Biochemist: The target is a Streptomyces histidine kinase-like ATPase domain-containing protein: MTNLLEAASPDARSMAQSGPGQLLIELDLSAKSIHHAKTIAMENVRLWGLDELAPDIGLSVAELLTNVMRHAAPAVEDGGLKAGHCLVQRVAGGVVVVVHDDDPGLPQERDADPDSVDGRGLILVRALAANVIVVPSPTGKDIVAVFMSPGPAAP

The starting nanobody, numbered sequentially, is: QVQLVESGGGLVQPGGSLRLSCAASGFTFSDYIMNWYRQVPGQGLEWVTSIDTAGSTNYADSVKGRFTVSRDNPKSTVSLQMNSLKPEDTGVYYCMALYYGSYIELHWGQGTQVTVSS

In silico complex, binder last:
């Protein structure tokens, strides 16, 4: 679907663009919009015939976007929400989820404070994904989570 | 045609060592992040280690200190040195190549069996 969801929701904007094996979600980050992004991601993964991956991908999308939301300095933009970007792309034998984070700092999993939501969220994603890769970029970093079903998909 | 071919698997006693190799062809090897995964009977696919395009490495906690990944870009190979092997390391080991740039692409090898048993 190339038609965007109506952006007329006054509280939070979100736009999803779906193509063959690819879903791009752009949203104003909030608990509500992140929940919608999770739902849309799970629905698209199921449409691609990858139902077994959908729950883990949905949960990981939510955790990664929540992590980005919390890294932002929300007090810096009085009344504004930080923009979020999430790509879900079908690849050979699986799905890759990419979330952009303007913070160039590398995620730290070591001894994540049990009381820290950021630390627990990334630990959860690494437990669900086959791998989590951090790719530096000029505007921060991309968190790349790989979800695979390699058995029969491997030739 | 893209190919990844693993070799070096076999039967080894606990505490022993093996060196796996993955030979790549059909793509520009140095542009890919190289990965090792394993499939343990009764469990899903488990990530073991990665080595990125700059040679930076990362390991699953279960293998840290025992396994070492390396790459040889001129030979288009990635290797996995496995020391102090345990029965729980038994499984089929897969090489995976990941391109992350203007697009995302993955390639999988056929796998090589590693069996750690007395």
């Amino acid at each position: 679907m190339t038609n965007l969801l109506e952006a007329a929701s006054p509280d939070a904007r979100s736009m999803a663009q779906s193509g063959p094996g690819q879903l791009l979600i752009e949203l104003d980050l909030s608990a509500k919009s992140i929940h919608h992004a999770k739902t849309i991601a799970m629905e698209n993964v199921r449409l691609w015939g990858l139902d077994e991956l959908a729950p883990d991908i949905g949960l990981s999308v939510a955790e990664l976007l929540t992590n980005v939301m919390r890294h932002a300095a929300p007090a810096v933009e009085d009344g504004g929400l930080k923009a979020g970007h999430c790509l879900v792309q079908r690849v050979a034998g699986g799905v890759v989820v990419v979330v952009h984070d303007d913070d160039p700092g590398l995620p730290q999993e070591r001894d994540a404070d049990p009381d820290s939501v950021d630390g627990r969220g990334l630990i959860l994603v690494r437990a669900l994904a086959a791998n989590v890769i951090v790719v530096p970029s000029p505007t921060g970093k991309d968190i790349v989570a790989v979800f695979m079903s390699p058995g029969p998909a491997a030739p | 045609q893209v190919q990844l071919v693993e070799s070096g698997g076999g039967l080894v006693q606990p505490g022993g060592s093996l060196r796996l190799s993955c030979a790549a062809s059909g793509f520009t090897f140095s542009d890919y992040i190289m990965n090792w995964y394993r499939q343990v009977p009764g469990q899903g696919l488990e990530w073991v280690t990665s080595i990125d395009t700059a040679g930076s490495t990362n390991y699953a906690d279960s293998v840290k200190g025992r396994f070492t990944v390396s790459r040889d870009n001129p030979k288009s190979t990635v290797s996995l040195q496995m020391n102090s092997l345990k029965p729980e390391d038994t499984g089929v080991y897969y090489c995976m190549a990941l391109y992350y740039g203007s697009y995302i692409e993955l390639h999988w090898g056929q796998g090589t069996q590693v069996t750690v048993s007395s």

How does it sit?

Structural biologist: It has no reliable pose on the target. Every structure and binding effect we discuss is computed, not measured.

Biochemist: The first variant makes Y100L and I104Y in the binder's CDR3, where neither old residue has defined contacts. Does predicted binding survive intact?

Structural biologist: No, it weakens. There is still no convincing pose to explain why.

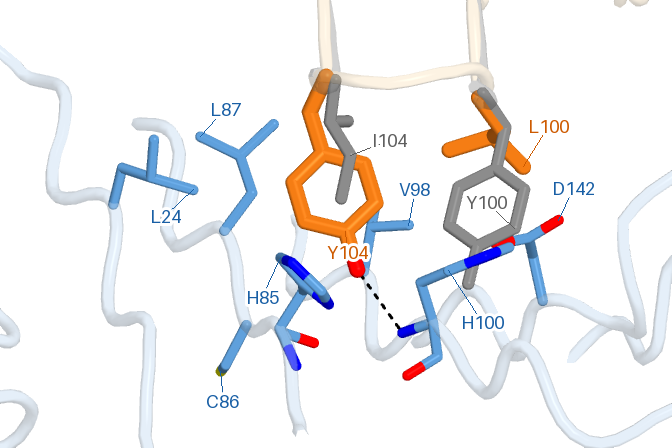
Y100L and I104Y near target L87 and V98, with the old binder overlaid on the new pose (old side chains gray, new orange, target blue). Throughout, dashed lines are the polar contacts of just the one model drawn; the description keeps to bonds found in a majority of the models.

Biochemist: Weaker or stronger: the starting design with D52L in CDR2 and Y100T, G101R and Y103F in CDR3, all previously without defined contacts?

Structural biologist: Far stronger, by prediction, so all four carry forward. A clear pose emerges, with L52 against target I133 and T100 against target V144; R101 and F103 make no consistent contact. Trading a charge for leucine plausibly suits this hydrophobic surface, though no swap is isolated.

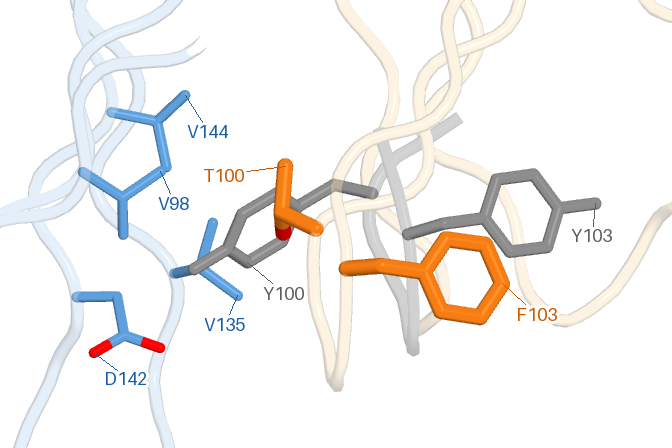
Y100T and Y103F with target V98, V135, D142 and V144.

Biochemist: Take S50Y, L52Y, L98Y and L106A. S50 hydrogen-bonds to target N131, L52 rests on I133, L98 grazes V96, I133, V144 and V146, and L106 meets V91. Does this bind less well than the best design so far?

Structural biologist: Yes, far less well in the prediction, and the pose becomes uncertain. Three tyrosines may crowd the interface, while alanine offers V91 less surface.

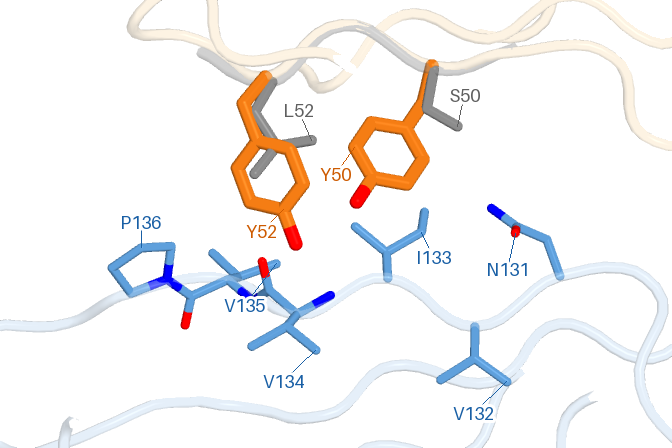
S50Y and L52Y overlaid on the earlier pose, near target N131 and I133.

Biochemist: I104 packs against target L87, Q89, V96 and V98, with a backbone hydrogen bond to Q89; L106 covers V91. Is I104P with L106S stronger, weaker or unchanged?

Structural biologist: Predicted much weaker, with no dependable pose. Proline may disturb that backbone pairing, and polar serine is a poor partner for valine.

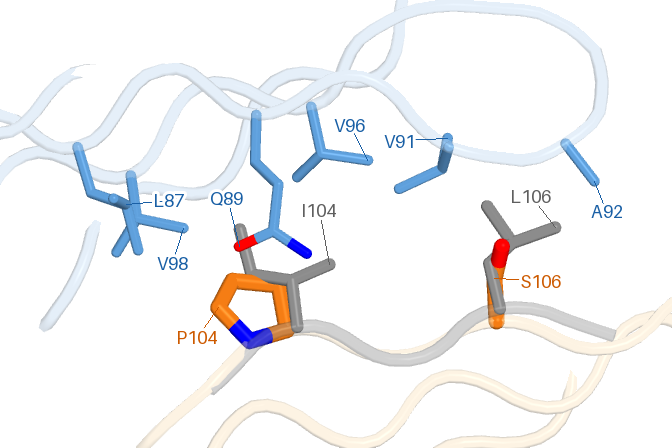
I104P and L106S overlaid on the earlier pose, near target Q89 and V91.

Biochemist: How does S50A with T100S stack up, given S50's bond to target N131 and T100's contact with V144?

Structural biologist: Far behind in modelled binding, without a settled pose. Losing a hydroxyl at 50 and a methyl at 100 could each matter.

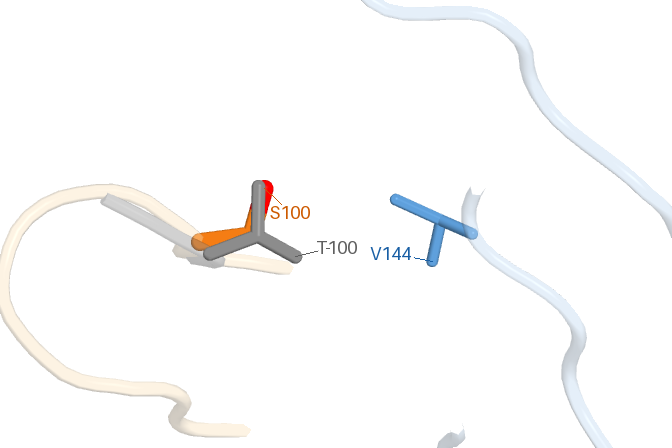
T100S overlaid on the earlier pose, beside target V144.

Biochemist: T100A and I104R replace the residues on target V144 and the patch around V96. Do they hurt binding?

Structural biologist: Yes, badly, the prediction says, and no clear pose remains. Alanine probably covers less, and arginine brings charge to a largely nonpolar patch.

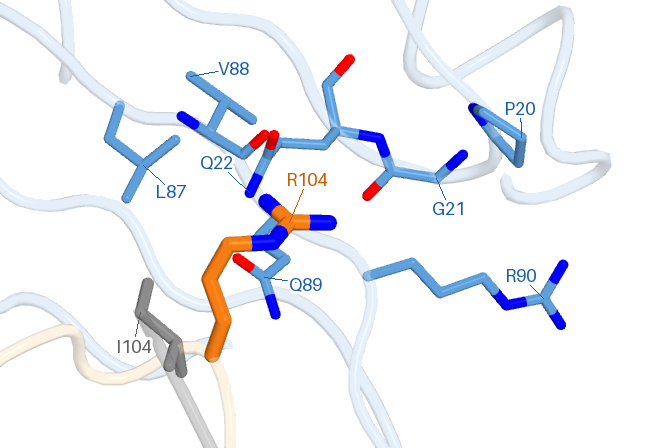
I104R overlaid on the earlier pose, near target L87, Q89 and R90.

Biochemist: Does binding survive I104W and L106W, replacing the residues against target L87, Q89, V96, V98 and V91?

Structural biologist: No, predicted binding falls sharply and the placement is unreliable. Tryptophans are hydrophobic, but two may be too bulky here.

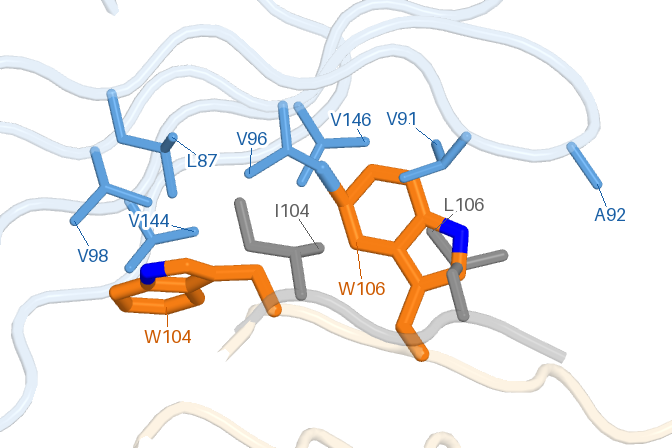
I104W and L106W with target L87, V91, V96 and V98.

Biochemist: Weaker or stronger: I33T, S50G, L98Y and I104G? I33, in CDR1, leans on target I133, S50 bonds to N131, and L98 and I104 both reach V96.

Structural biologist: Much weaker as computed, with no trustworthy pose. Stripping away I104's side chain could be costly, but four swaps obscure the cause.

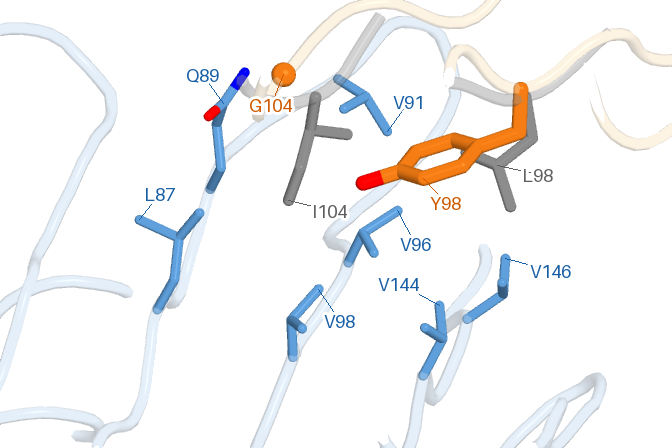
L98Y and I104G overlaid on the earlier pose, near target V96, V98 and V146.

Biochemist: N35, in CDR1, just brushes target I133, while S50 bonds to N131. Does N35I with S50N bind less well?

Structural biologist: Yes, the predicted drop is large. I35 packs against I133 and binder W108 gains target A154, but N50 only skims N131 and I133, without the hydrogen bond. Binder L52 also loses I133, and L45 loses P155. The new packing apparently cannot offset those losses.

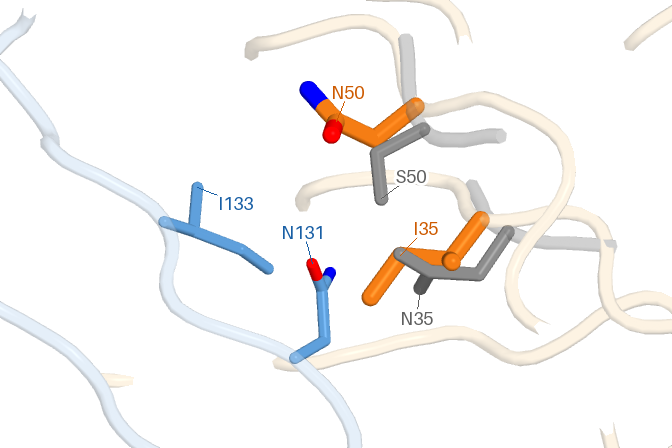
N35I and S50N with target N131 and I133.

Biochemist: S50V, L52V, I104V and L106V change the partners of target N131, I133, the V96 patch and V91, respectively. Stronger, weaker or no change?

Structural biologist: Essentially no predicted change, so the best design so far stays. V50 packs against I133, which V52 now only grazes, and binder L45 loses P155. V104 keeps Q89, including the backbone bond, and V96, while V106 keeps V91. Compact hydrophobic residues seem tolerated, and V50's packing may compensate for the missing hydrogen bond.

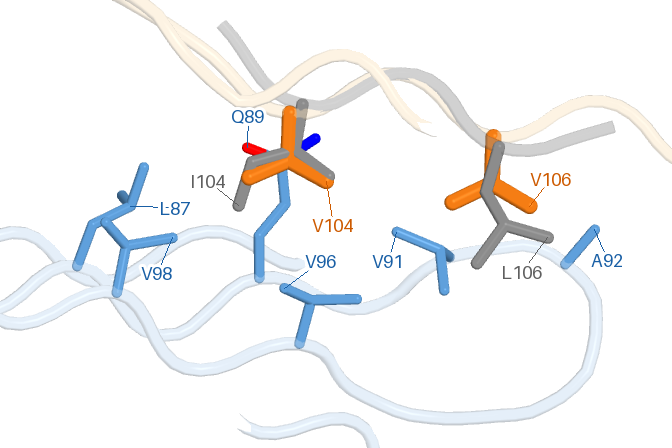
I104V and L106V with target Q89, V91 and V96.

Biochemist: L98 lightly contacts target V96, I133, V144 and V146, and T100 sits on V144. How does L98W with T100S compare?

Structural biologist: Far behind in the prediction, with no firm pose. Light contact need not mean room for tryptophan, although T100S also featured in an earlier large loss.

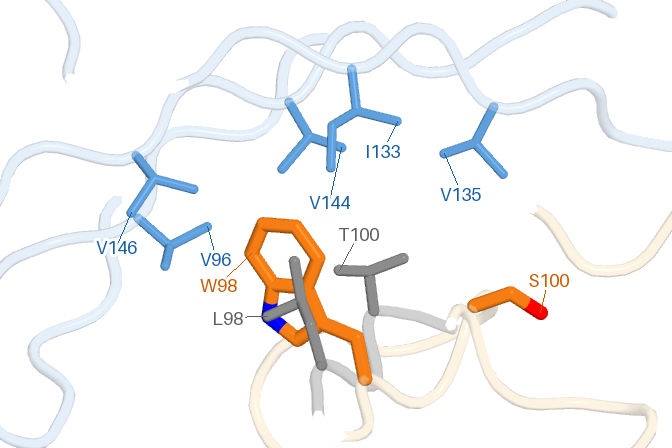
L98W and T100S with target V96, I133, V144 and V146.

Biochemist: Do L98M and I104N hurt, replacing that lightly touching leucine and the isoleucine on the target's V96 patch?

Structural biologist: Yes, computed binding suffers greatly and the pose is doubtful. Asparagine's polar amide probably suits that patch poorly, though methionine may contribute.

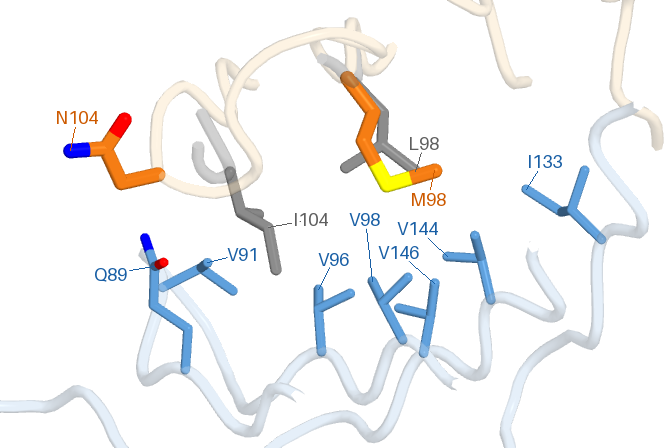
L98M and I104N overlaid on the earlier pose, near target Q89, V96 and V98.

Biochemist: S102, in CDR3, has no lasting target contact, and L106 lies on V91. Does binding survive S102G with L106V?

Structural biologist: Yes, and it is predicted to improve, making this the best design so far. G102 grazes target L87 and V106 retains V91. Glycine may let the loop settle better, but these similar contacts explain little and neither swap is isolated.

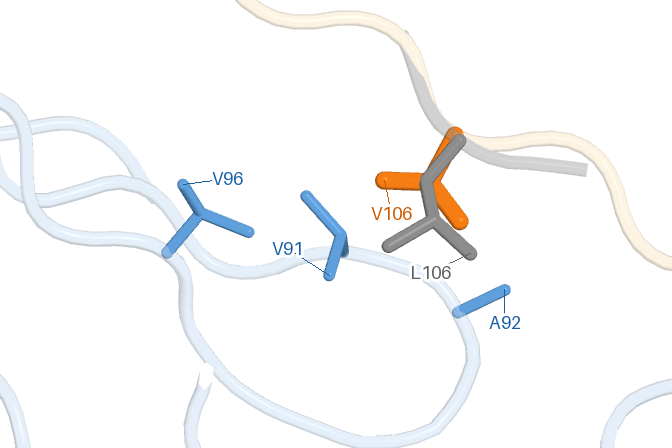
L106V with target V91, A92 and V96.

Biochemist: Weaker or stronger: adding L52M and M96V? L52 sits on target I133, and the binder's M96 just reaches V146.

Structural biologist: Predicted far weaker. M52 touches both I133 and V135, while the shorter valine at 96 loses steady target contact. The methionine at 96 may matter more than its light touch suggests, or flexible M52 may fit less well.

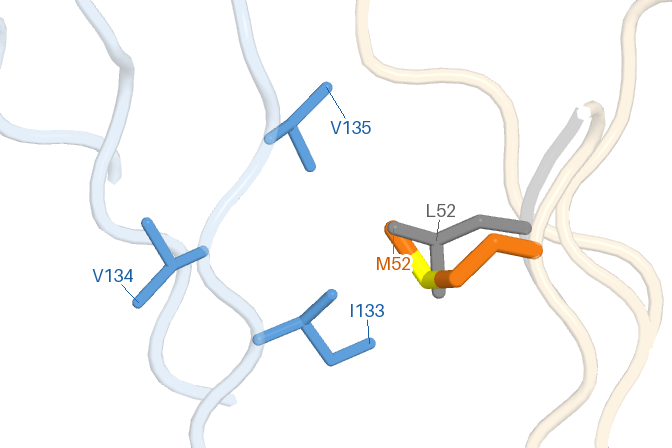
L52M with target I133, V134 and V135.

Biochemist: T100 now contacts target V98 and V144, while R101 has no stable partner. Does T100Y with R101G bind less well?

Structural biologist: No, about as well in the prediction, and the swaps are not kept. Y100 packs against V98, V135, D142 and V144 and hydrogen-bonds to D142, while G101 brushes L87. Extra contacts bring no evident gain. Both are starting residues, suggesting T100 and R101 are not essential in this background.

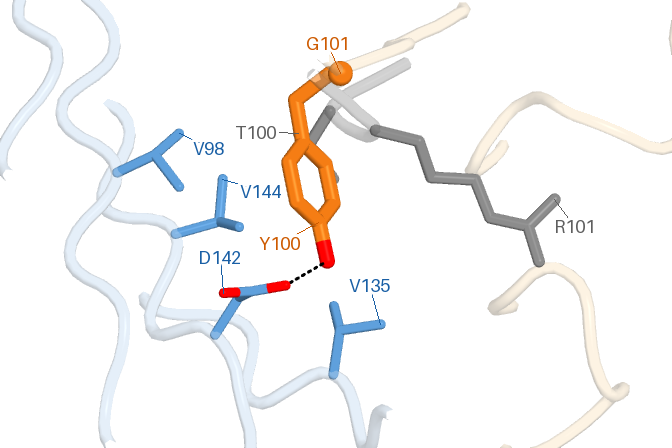
T100Y and R101G with target V98, V135, D142 and V144.

Biochemist: Which design is best overall?

Structural biologist: The one carrying D52L, Y100T, G101R, S102G, Y103F and L106V, with a confident modelled interface and far better predicted binding than the start: QVQLVESGGGLVQPGGSLRLSCAASGFTFSDYIMNWYRQVPGQGLEWVTSILTAGSTNYADSVKGRFTVSRDNPKSTVSLQMNSLKPEDTGVYYCMALYTRGFIEVHWGQGTQVTVSS

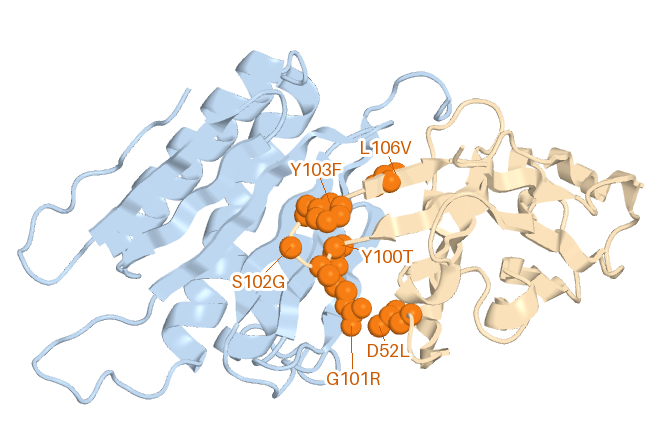
The final complex, target pale blue and binder pale orange, with side chains changed from the start as orange spheres.

Biochemist: What does this target want from a binder?

Structural biologist: The predictions favor compact hydrophobic side chains against its mostly nonpolar strands. Binder I104 covers L87, Q89, V96 and V98 and makes a backbone bond to Q89, V106 meets V91, and I33 and L52 share I133. Position 100 covers V98 and V144 with threonine or, alongside G101, tyrosine. S50 bonds to N131, though valine is tolerated there in combination, and glycine at 102 accompanies a gain.

In the framework, Y37 meets target M148, W47 meets N131 and Y94 meets A153, while W108 packs against A92, M148 and A154 and hydrogen-bonds to A92's backbone.

Since the swaps come in groups, the cautions are tentative: keep L98 and M96, avoid shrinking 100 to serine or alanine, and avoid aromatic, polar or charged residues, glycine or proline at 104.